# Fitting an antibody Fv to a Ruminococcus CPCC protein

The site on this CPCC family cysteine-rich protein from Ruminococcus poses a mixed chemical problem: aromatic rings sit beside lysines, so a binder must cover greasy surface while accommodating positive charge.

Target: MVLFLKRKCPCCGCKTLNTENNSMYEICPVCFWEYDPIQNDNPNYSGGANSISLFDAIHNYQKYGAISKEYISFVRNPYKFEK

Starting Fv: VH: QVQLPESGPRLVKPSETLSLTCSVSGESIFSEGIYWTWIRQHPGKGLEWIGNIDDEEDTDYSPSLKTRLTISIDTSKNQFYLRLNSATAADTAVYYCARDAPAIIGGVLQGDSIDVWGQGTTVTVSS VL: DIVMTQSPLSLPVTPGEPASISCRSSQSVQQSKNINDLDWYLQKPGQSPQLLIYLASNRASGVPDRFSGSGSGTYFTLKISRVEAEDVGVYYCMQNFDTLSTFGQGTKVEIK

Folding the sequences together gives this model.
Amino acid sequence: MVLFLKRKCPCCGCKTLNTENNSMYEICPVCFWEYDPIQNDNPNYSGGANSISLFDAIHNYQKYGAISKEYISFVRNPYKFEK
Amino acid sequence: QVQLPESGPRLVKPSETLSLTCSVSGESIFSEGIYWTWIRQHPGKGLEWIGNIDDEEDTDYSPSLKTRLTISIDTSKNQFYLRLNSATAADTAVYYCARDAPAIIGGVLQGDSIDVWGQGTTVTVSS
Amino acid sequence: DIVMTQSPLSLPVTPGEPASISCRSSQSVQQSKNINDLDWYLQKPGQSPQLLIYLASNRASGVPDRFSGSGSGTYFTLKISRVEAEDVGVYYCMQNFDTLSTFGQGTKVEIK
């Protein structure tokens, strides 16, 4: 059985982030959120790797399919194994 | 060795709920990366993907069945289930449970494939 | 939904001869340069389906090397280099690219 597990992106919930490298500064290909442990621990904080907070990014993803309108063309639907 | 026997009533009356159980043996149903899957085959026809459920209880359903379909899981019994409400004669089919598991090439996860199928159970919807 | 279209739907064959089945998807099922989420299954008469080829070109365990898969993007081919009597049945392609998986209609291979 495969042991190469992906971590969930905290914005979209898809298993797109690498477990082995701790996923710091990794951009999720599904929503464009850049993993930032400070913003993960402080989801209202807007000054980290992303210019918007995690909570705002989650809301935007649900509405637009990306963390902001400008990134809609840079993202993709999750592959089945990422779900 | 993983096995996926299906069980449930073979005859369902129109308008009632079609309910099936898949009993998973040889593996924990809680295994990560596996999509526990239902597939059906109408008499003389091809395969139709119905839906799946994972270890976190996230489901995906075929759009044609989504409004009537519930797939659920019971990790304590190592089973997953199919419920299809408001059955009609068009639901008469052989129903398979299946394991959609990580596909690995060169030690790297590359996708999923259905590598284990149950033996199938025939369900007839008739008065 | 990604629609999978197989051709031909019926394929009478002579034992010892090659056979080829195509599968076309309505959208690309290419995940990356060398990874395509397209599988092939065989359902022999009276049996459950079995995996033949996964990720377009990889033979499943126990599948004879006379079976091969190829293609990328939206067009895929399953080839049997020399058909044997045990190869009769219905062949299905399936995409596992999308969270909503879909099968082709099936290709019935039978001895003529």

All structures and binding effects here are computed, not measured. Binder residues are marked HC (heavy chain) or LC (light chain) and numbered sequentially along each chain; unmarked residues are the target's. Each mutant is built on the incumbent, the best design so far, and its changes carry forward only if it takes that place.

## HC Y35E/T59D/G111M, LC Q31M

The HC Y35E/T59D/G111M and LC Q31M substitutions reduce predicted affinity. In the starting design, HC Tyr35 lies against Lys80 and hydrogen-bonds to its backbone, while LC Gln31 contacts Tyr79 and Phe81. The mutant cannot be placed reliably, so the cause stays open.

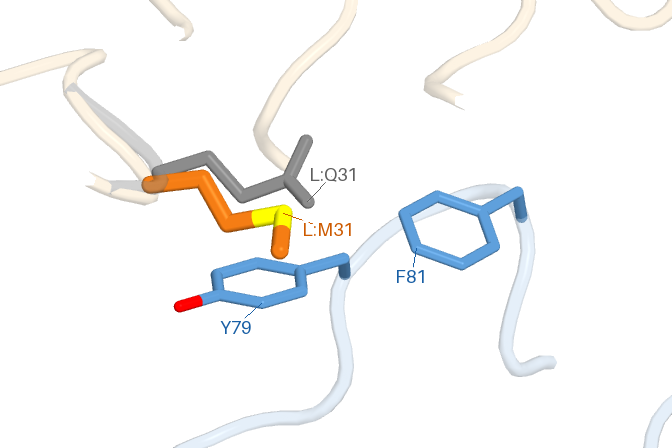
LC Q31M overlaid on the earlier pose near Tyr79 and Phe81, with the old side chain gray, the new one orange and target residues blue. Here and below, any dashes link polar atoms that lie close in one sampled model; the text counts only contacts that most of the models share.

## HC Y35F/V108E, LC Q31H

The binder is modified through HC Y35F/V108E and LC Q31H, and its predicted affinity rises, making this the incumbent. The pose shifts. HC Phe35 gives up the tyrosine's hydrogen bond but touches both Lys80 and Phe81, and LC His31 bonds to the backbone of Asn77 and Pro78. HC Glu108 finds no lasting partner.

Elsewhere, HC Pro102 meets Phe81, HC Glu56 switches from Lys8 to Lys15, and HC Asp60 releases Lys83. Better coverage of Phe81 may help, though no change is isolated.

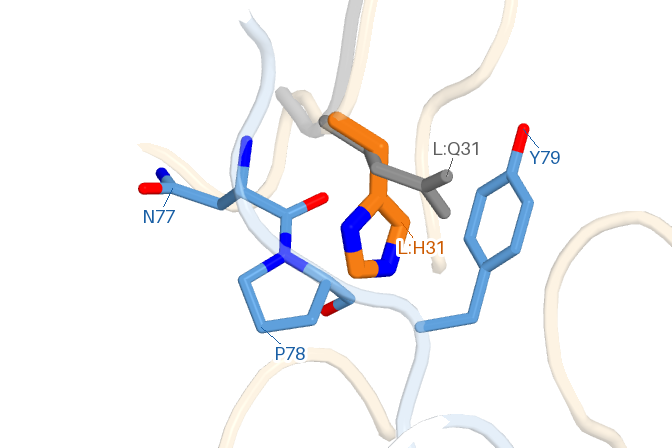
LC Q31H beside Asn77, Pro78 and Tyr79, with the old binder overlaid on the new pose.

## HC S31F/E32N/F35R/E56L

With HC S31F/E32N/F35R/E56L in place, the binder is predicted to match the incumbent. HC Arg35 keeps Lys80 but loses Phe81, HC Leu56 forfeits the Lys15 salt bridge, and HC position 32 trades Phe4 for Leu5. The contacts do not explain why these losses are tolerated.

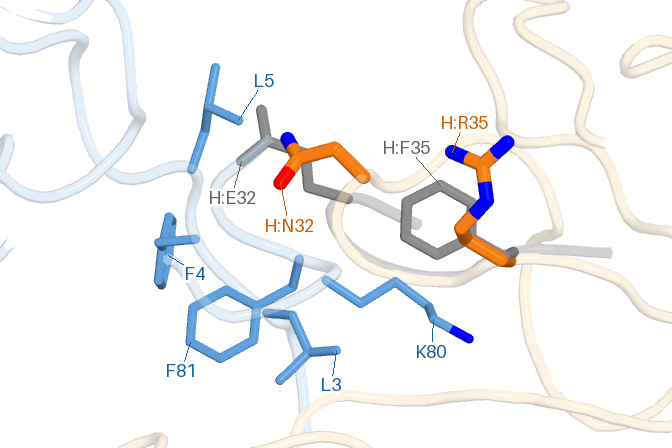
HC E32N/F35R with Phe4, Leu5, Lys80 and Phe81.

## HC F35L/G111W, LC H31N/T99S

Introducing HC F35L/G111W and LC H31N/T99S sharply lowers predicted affinity. No dependable pose emerges. HC Gly111 sits at the edge of Tyr79 and Phe81 in the incumbent, so tryptophan might crowd them, but the other changes could also be responsible.

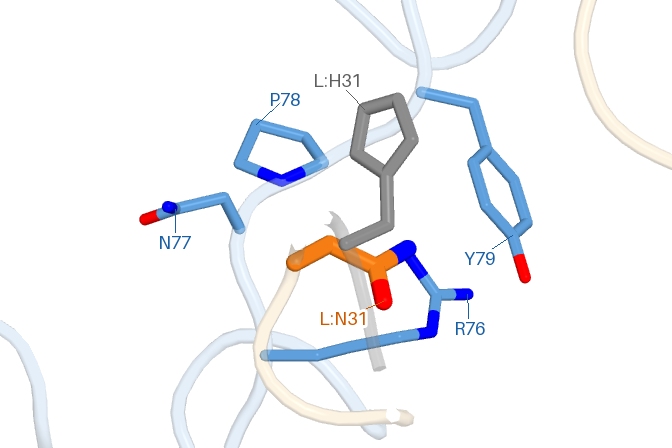
LC H31N overlaid on the earlier pose, beside Arg76 through Tyr79.

## HC E32P/G33Y/Q110V, LC H31Y

HC E32P/G33Y/Q110V and LC H31Y on the binder: predicted binding up, and a new incumbent. Where glycine only grazed Phe81, HC Tyr33 rests against Phe4, Lys6 and Phe81 and bonds to the Lys6 backbone. LC Tyr31 exchanges histidine's hydrogen bonds for packing along Asn77, Pro78 and Tyr79.

HC Pro32 meets Val2, HC Val110 retains Tyr79, and HC Glu108 pairs with Lys6. The broad tyrosine rings plausibly help by burying more surface, though credit belongs to the set.

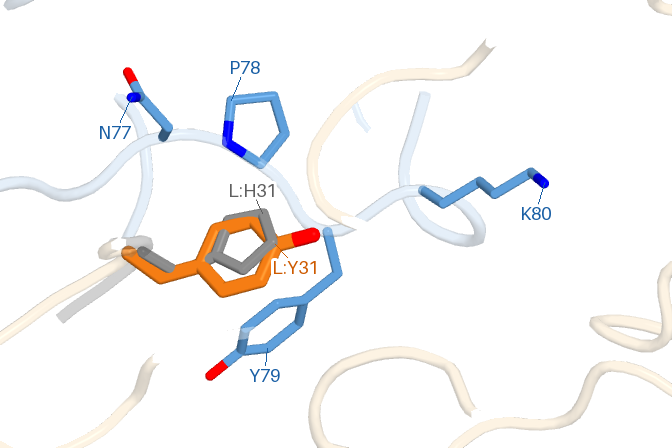
LC H31Y with Asn77 through Lys80.

## HC Y33L/G111A, LC N96G

The HC Y33L/G111A and LC N96G substitutions are about neutral for predicted affinity. HC Leu33 keeps only Phe81, and HC Asp100 loses its salt bridge to Lys80. In possible compensation, HC Ala111 reaches Tyr79, and the backbones of LC Gly96 and LC Asp98 bond to Lys80.

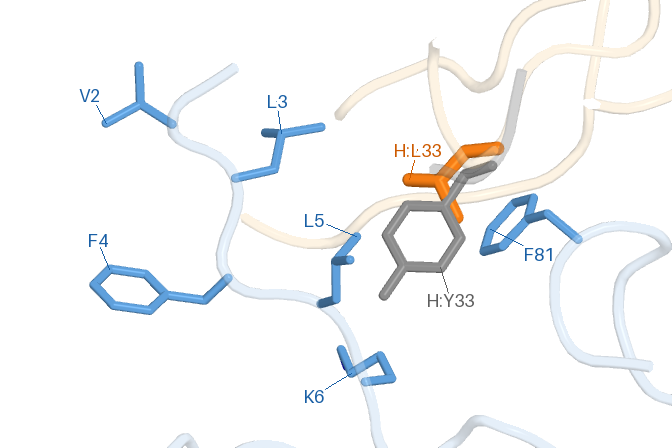
HC Y33L with Val2 through Lys6, and Phe81.

## HC L109S/G111D, LC Y31H/S32G

The binder takes on HC L109S/G111D and LC Y31H/S32G, and its computed affinity falls steeply. HC Ser109 still touches Phe81, but with less nonpolar surface. LC His31 lets go of Pro78, and the Lys6 salt bridge disappears. HC Asp111 gains packing against Tyr79 and Lys80 and a bond to the Lys80 backbone, which may not repay the cost of stripping water from a carboxylate.

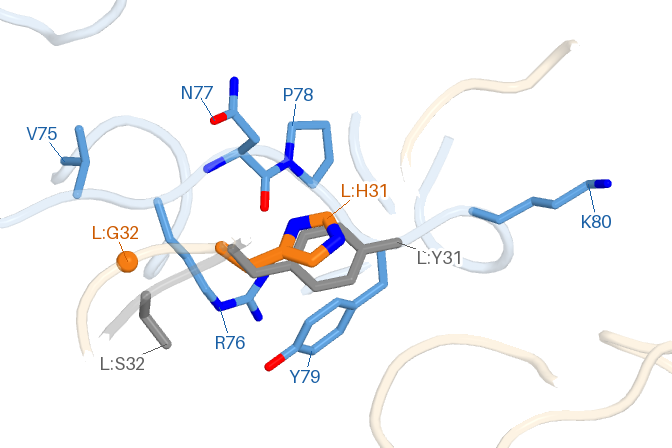
LC Y31H/S32G with Val75 through Lys80.

## HC F35D/G111T

With HC F35D/G111T in place, the binder is expected to underperform the incumbent. HC Asp35 holds neither Lys80 nor Phe81, and salt bridges to Lys80 and Lys6 lapse. HC Thr111 gains Tyr79. Losing the ring is a likely cost, although added bulk at HC position 111 may contribute.

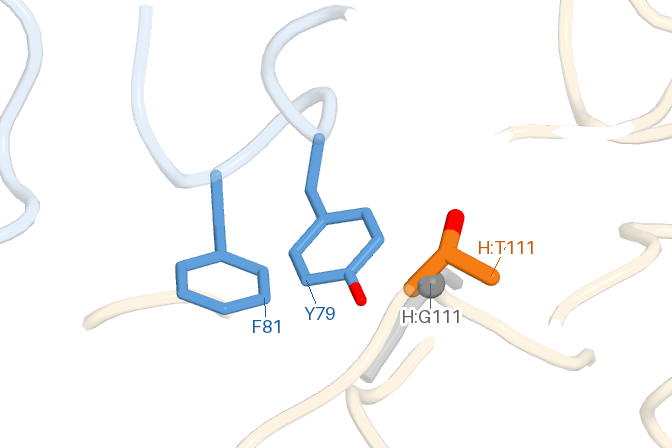
HC G111T with Tyr79 and Phe81.

## HC D112S, LC S32N

Introducing HC D112S and LC S32N keeps predicted affinity about level. HC Ser112 leans on Lys80 as the aspartate did, and LC Asn32 only brushes Arg76. HC Glu108 loses Lys6, suggesting that neither this bridge nor the charge of HC Asp112 is essential.

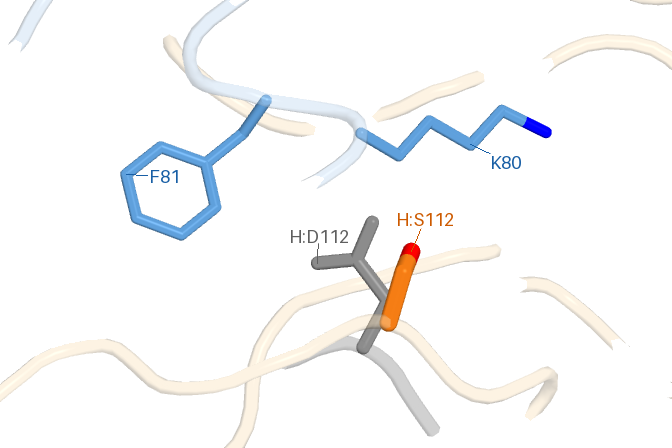
HC D112S with Lys80 and Phe81.

## HC I34N/F35L/L109M

HC I34N/F35L/L109M on the binder: modelled binding flat against the incumbent. HC Leu35 loses Phe81, while HC Met109 keeps that ring and extends to Phe4 and Lys6. HC Asn34 stays out of contact. Methionine's reach and a new bond from LC Thr99 to Lys83 may offset the lost packing and broken bridges to Lys6 and Lys15.

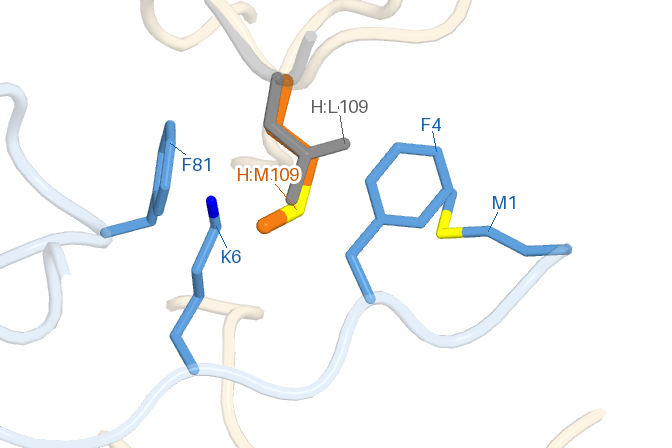
HC L109M with Met1, Phe4, Lys6 and Phe81.

## HC A103P, LC N96D

The HC A103P and LC N96D substitutions enhance predicted affinity, and this mutant becomes the incumbent. LC Asn96 hardly reached Lys80, whereas LC Asp96 forms a salt bridge with it, taking over from HC Asp100. The LC Asp98 backbone also bonds to this lysine. A better-placed countercharge is the natural inference, but HC Pro103, though it makes no stable contact, could help by stiffening its loop.

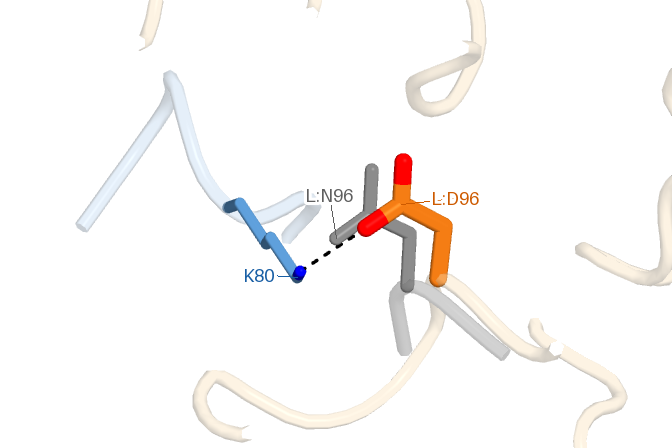
LC N96D with Lys80.

## HC Y33W/F35L/L109Q, LC S101R

The binder is altered by HC Y33W/F35L/L109Q and LC S101R, and its predicted affinity drops sharply. LC Ser101 hydrogen-bonds to Lys80 in the incumbent; arginine instead puts a positive charge beside it, probably repelling it. HC Trp33 also loses the Lys6 backbone bond, HC Leu35 loses Phe81, and HC Gln109 offers that ring a more polar neighbour.

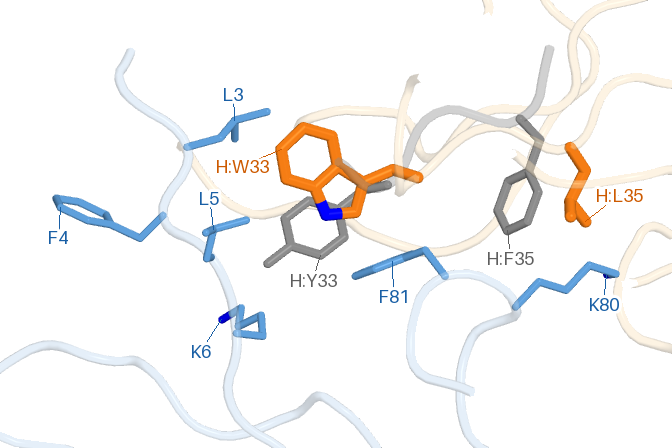
HC Y33W/F35L with Leu3 through Lys6, Lys80 and Phe81.

## HC F35K/I104T

With HC F35K/I104T in place, the binder is predicted to trail the incumbent. HC Lys35 retains Lys80 but not Phe81, and HC Thr104 loses isoleucine's contact with Met1. The HC Asp100 bridge to Lys80 returns, apparently too little to make up for the lost hydrophobic packing.

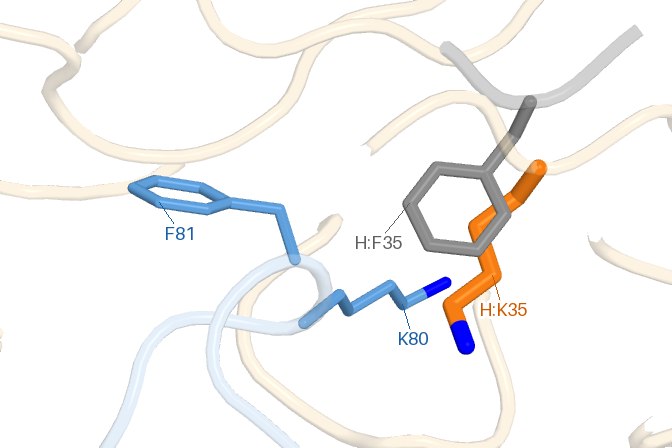
HC F35K with Lys80 and Phe81.

## HC F35Y/D55H, LC K33P

Introducing HC F35Y/D55H and LC K33P lowers computed affinity. HC Tyr35 regains its bond to the Lys80 backbone and gives up Phe81. The other two positions make no lasting target contact before or after. This suggests that phenylalanine suits the spot better, though indirect effects on loop shape remain possible.

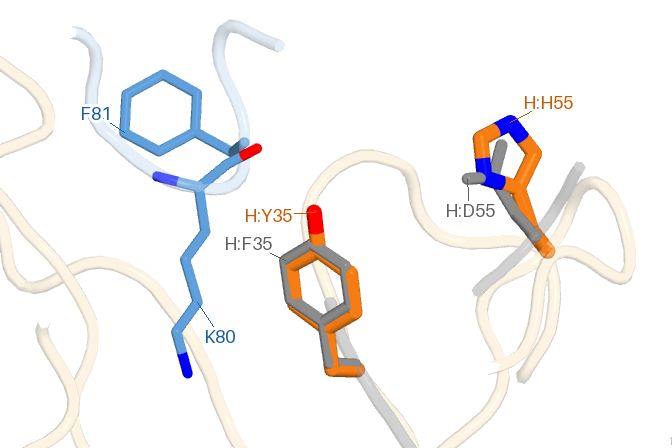
HC F35Y/D55H with Lys80 and Phe81.

## HC Y33V, LC Y31F/S101R

HC Y33V and LC Y31F/S101R on the binder: predicted binding far below the incumbent. LC Phe31 preserves the tyrosine's packing, while HC Val33 keeps Phe81 but loses Lys6. Leucine there lost Lys6 in a neutral mutant, so suspicion falls mainly on LC Arg101, which again brings like charge close to Lys80.

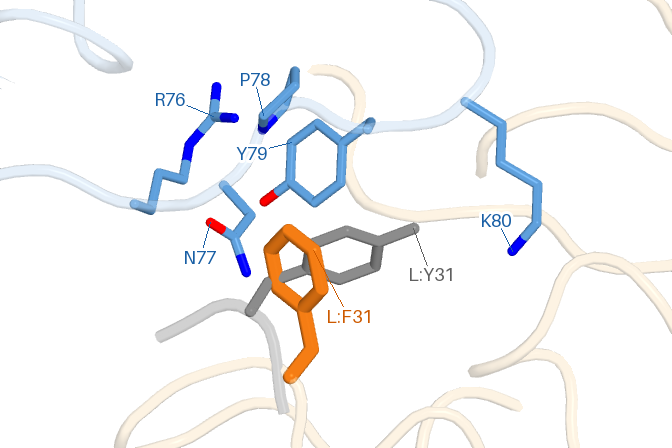
LC Y31F with Arg76 through Lys80.

## The final design and what the target wants

The best design carries HC E32P/G33Y/Y35F/A103P/V108E/Q110V and LC Q31Y/N96D. It is predicted to bind far better than the start, with moderate confidence in the modelled interface.

Final Fv: VH: QVQLPESGPRLVKPSETLSLTCSVSGESIFSPYIFWTWIRQHPGKGLEWIGNIDDEEDTDYSPSLKTRLTISIDTSKNQFYLRLNSATAADTAVYYCARDAPPIIGGELVGDSIDVWGQGTTVTVSS VL: DIVMTQSPLSLPVTPGEPASISCRSSQSVQYSKNINDLDWYLQKPGQSPQLLIYLASNRASGVPDRFSGSGSGTYFTLKISRVEAEDVGVYYCMQDFDTLSTFGQGTKVEIK

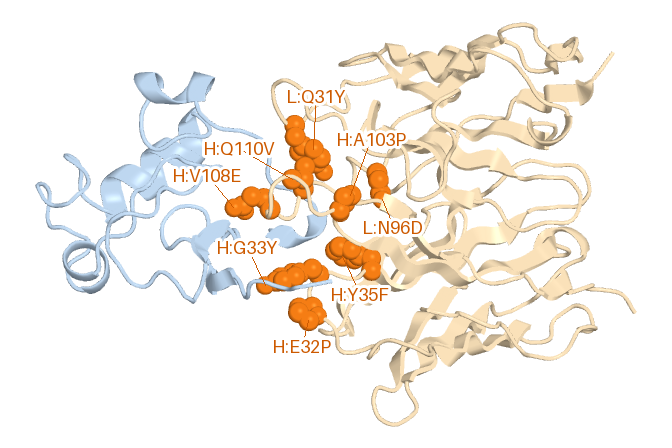
The final complex, with the target pale blue, the binder pale orange and side chains that differ from the start as orange spheres.

The predictions favor surrounding Lys80 with oxygen atoms: an acid at LC 96, a small hydroxyl at LC 101 and the backbone of LC 98. For the flanking rings they favor hydrophobic cover. HC Tyr33, HC Phe35, HC Pro102 and HC Leu109 gather around Phe81, while LC Tyr31 and HC Val110 cover Tyr79. Phenylalanine is the best-supported choice at HC 35, although leucine and arginine each occur in a neutral mutant. Outlying salt bridges to Lys6 and Lys15 look dispensable.

The predictions disfavor positive charge at LC 101, acids or lysine at HC 35, polar residues at HC 109 and anything larger than alanine at HC 111. Each preference is inferred from changes made in combination.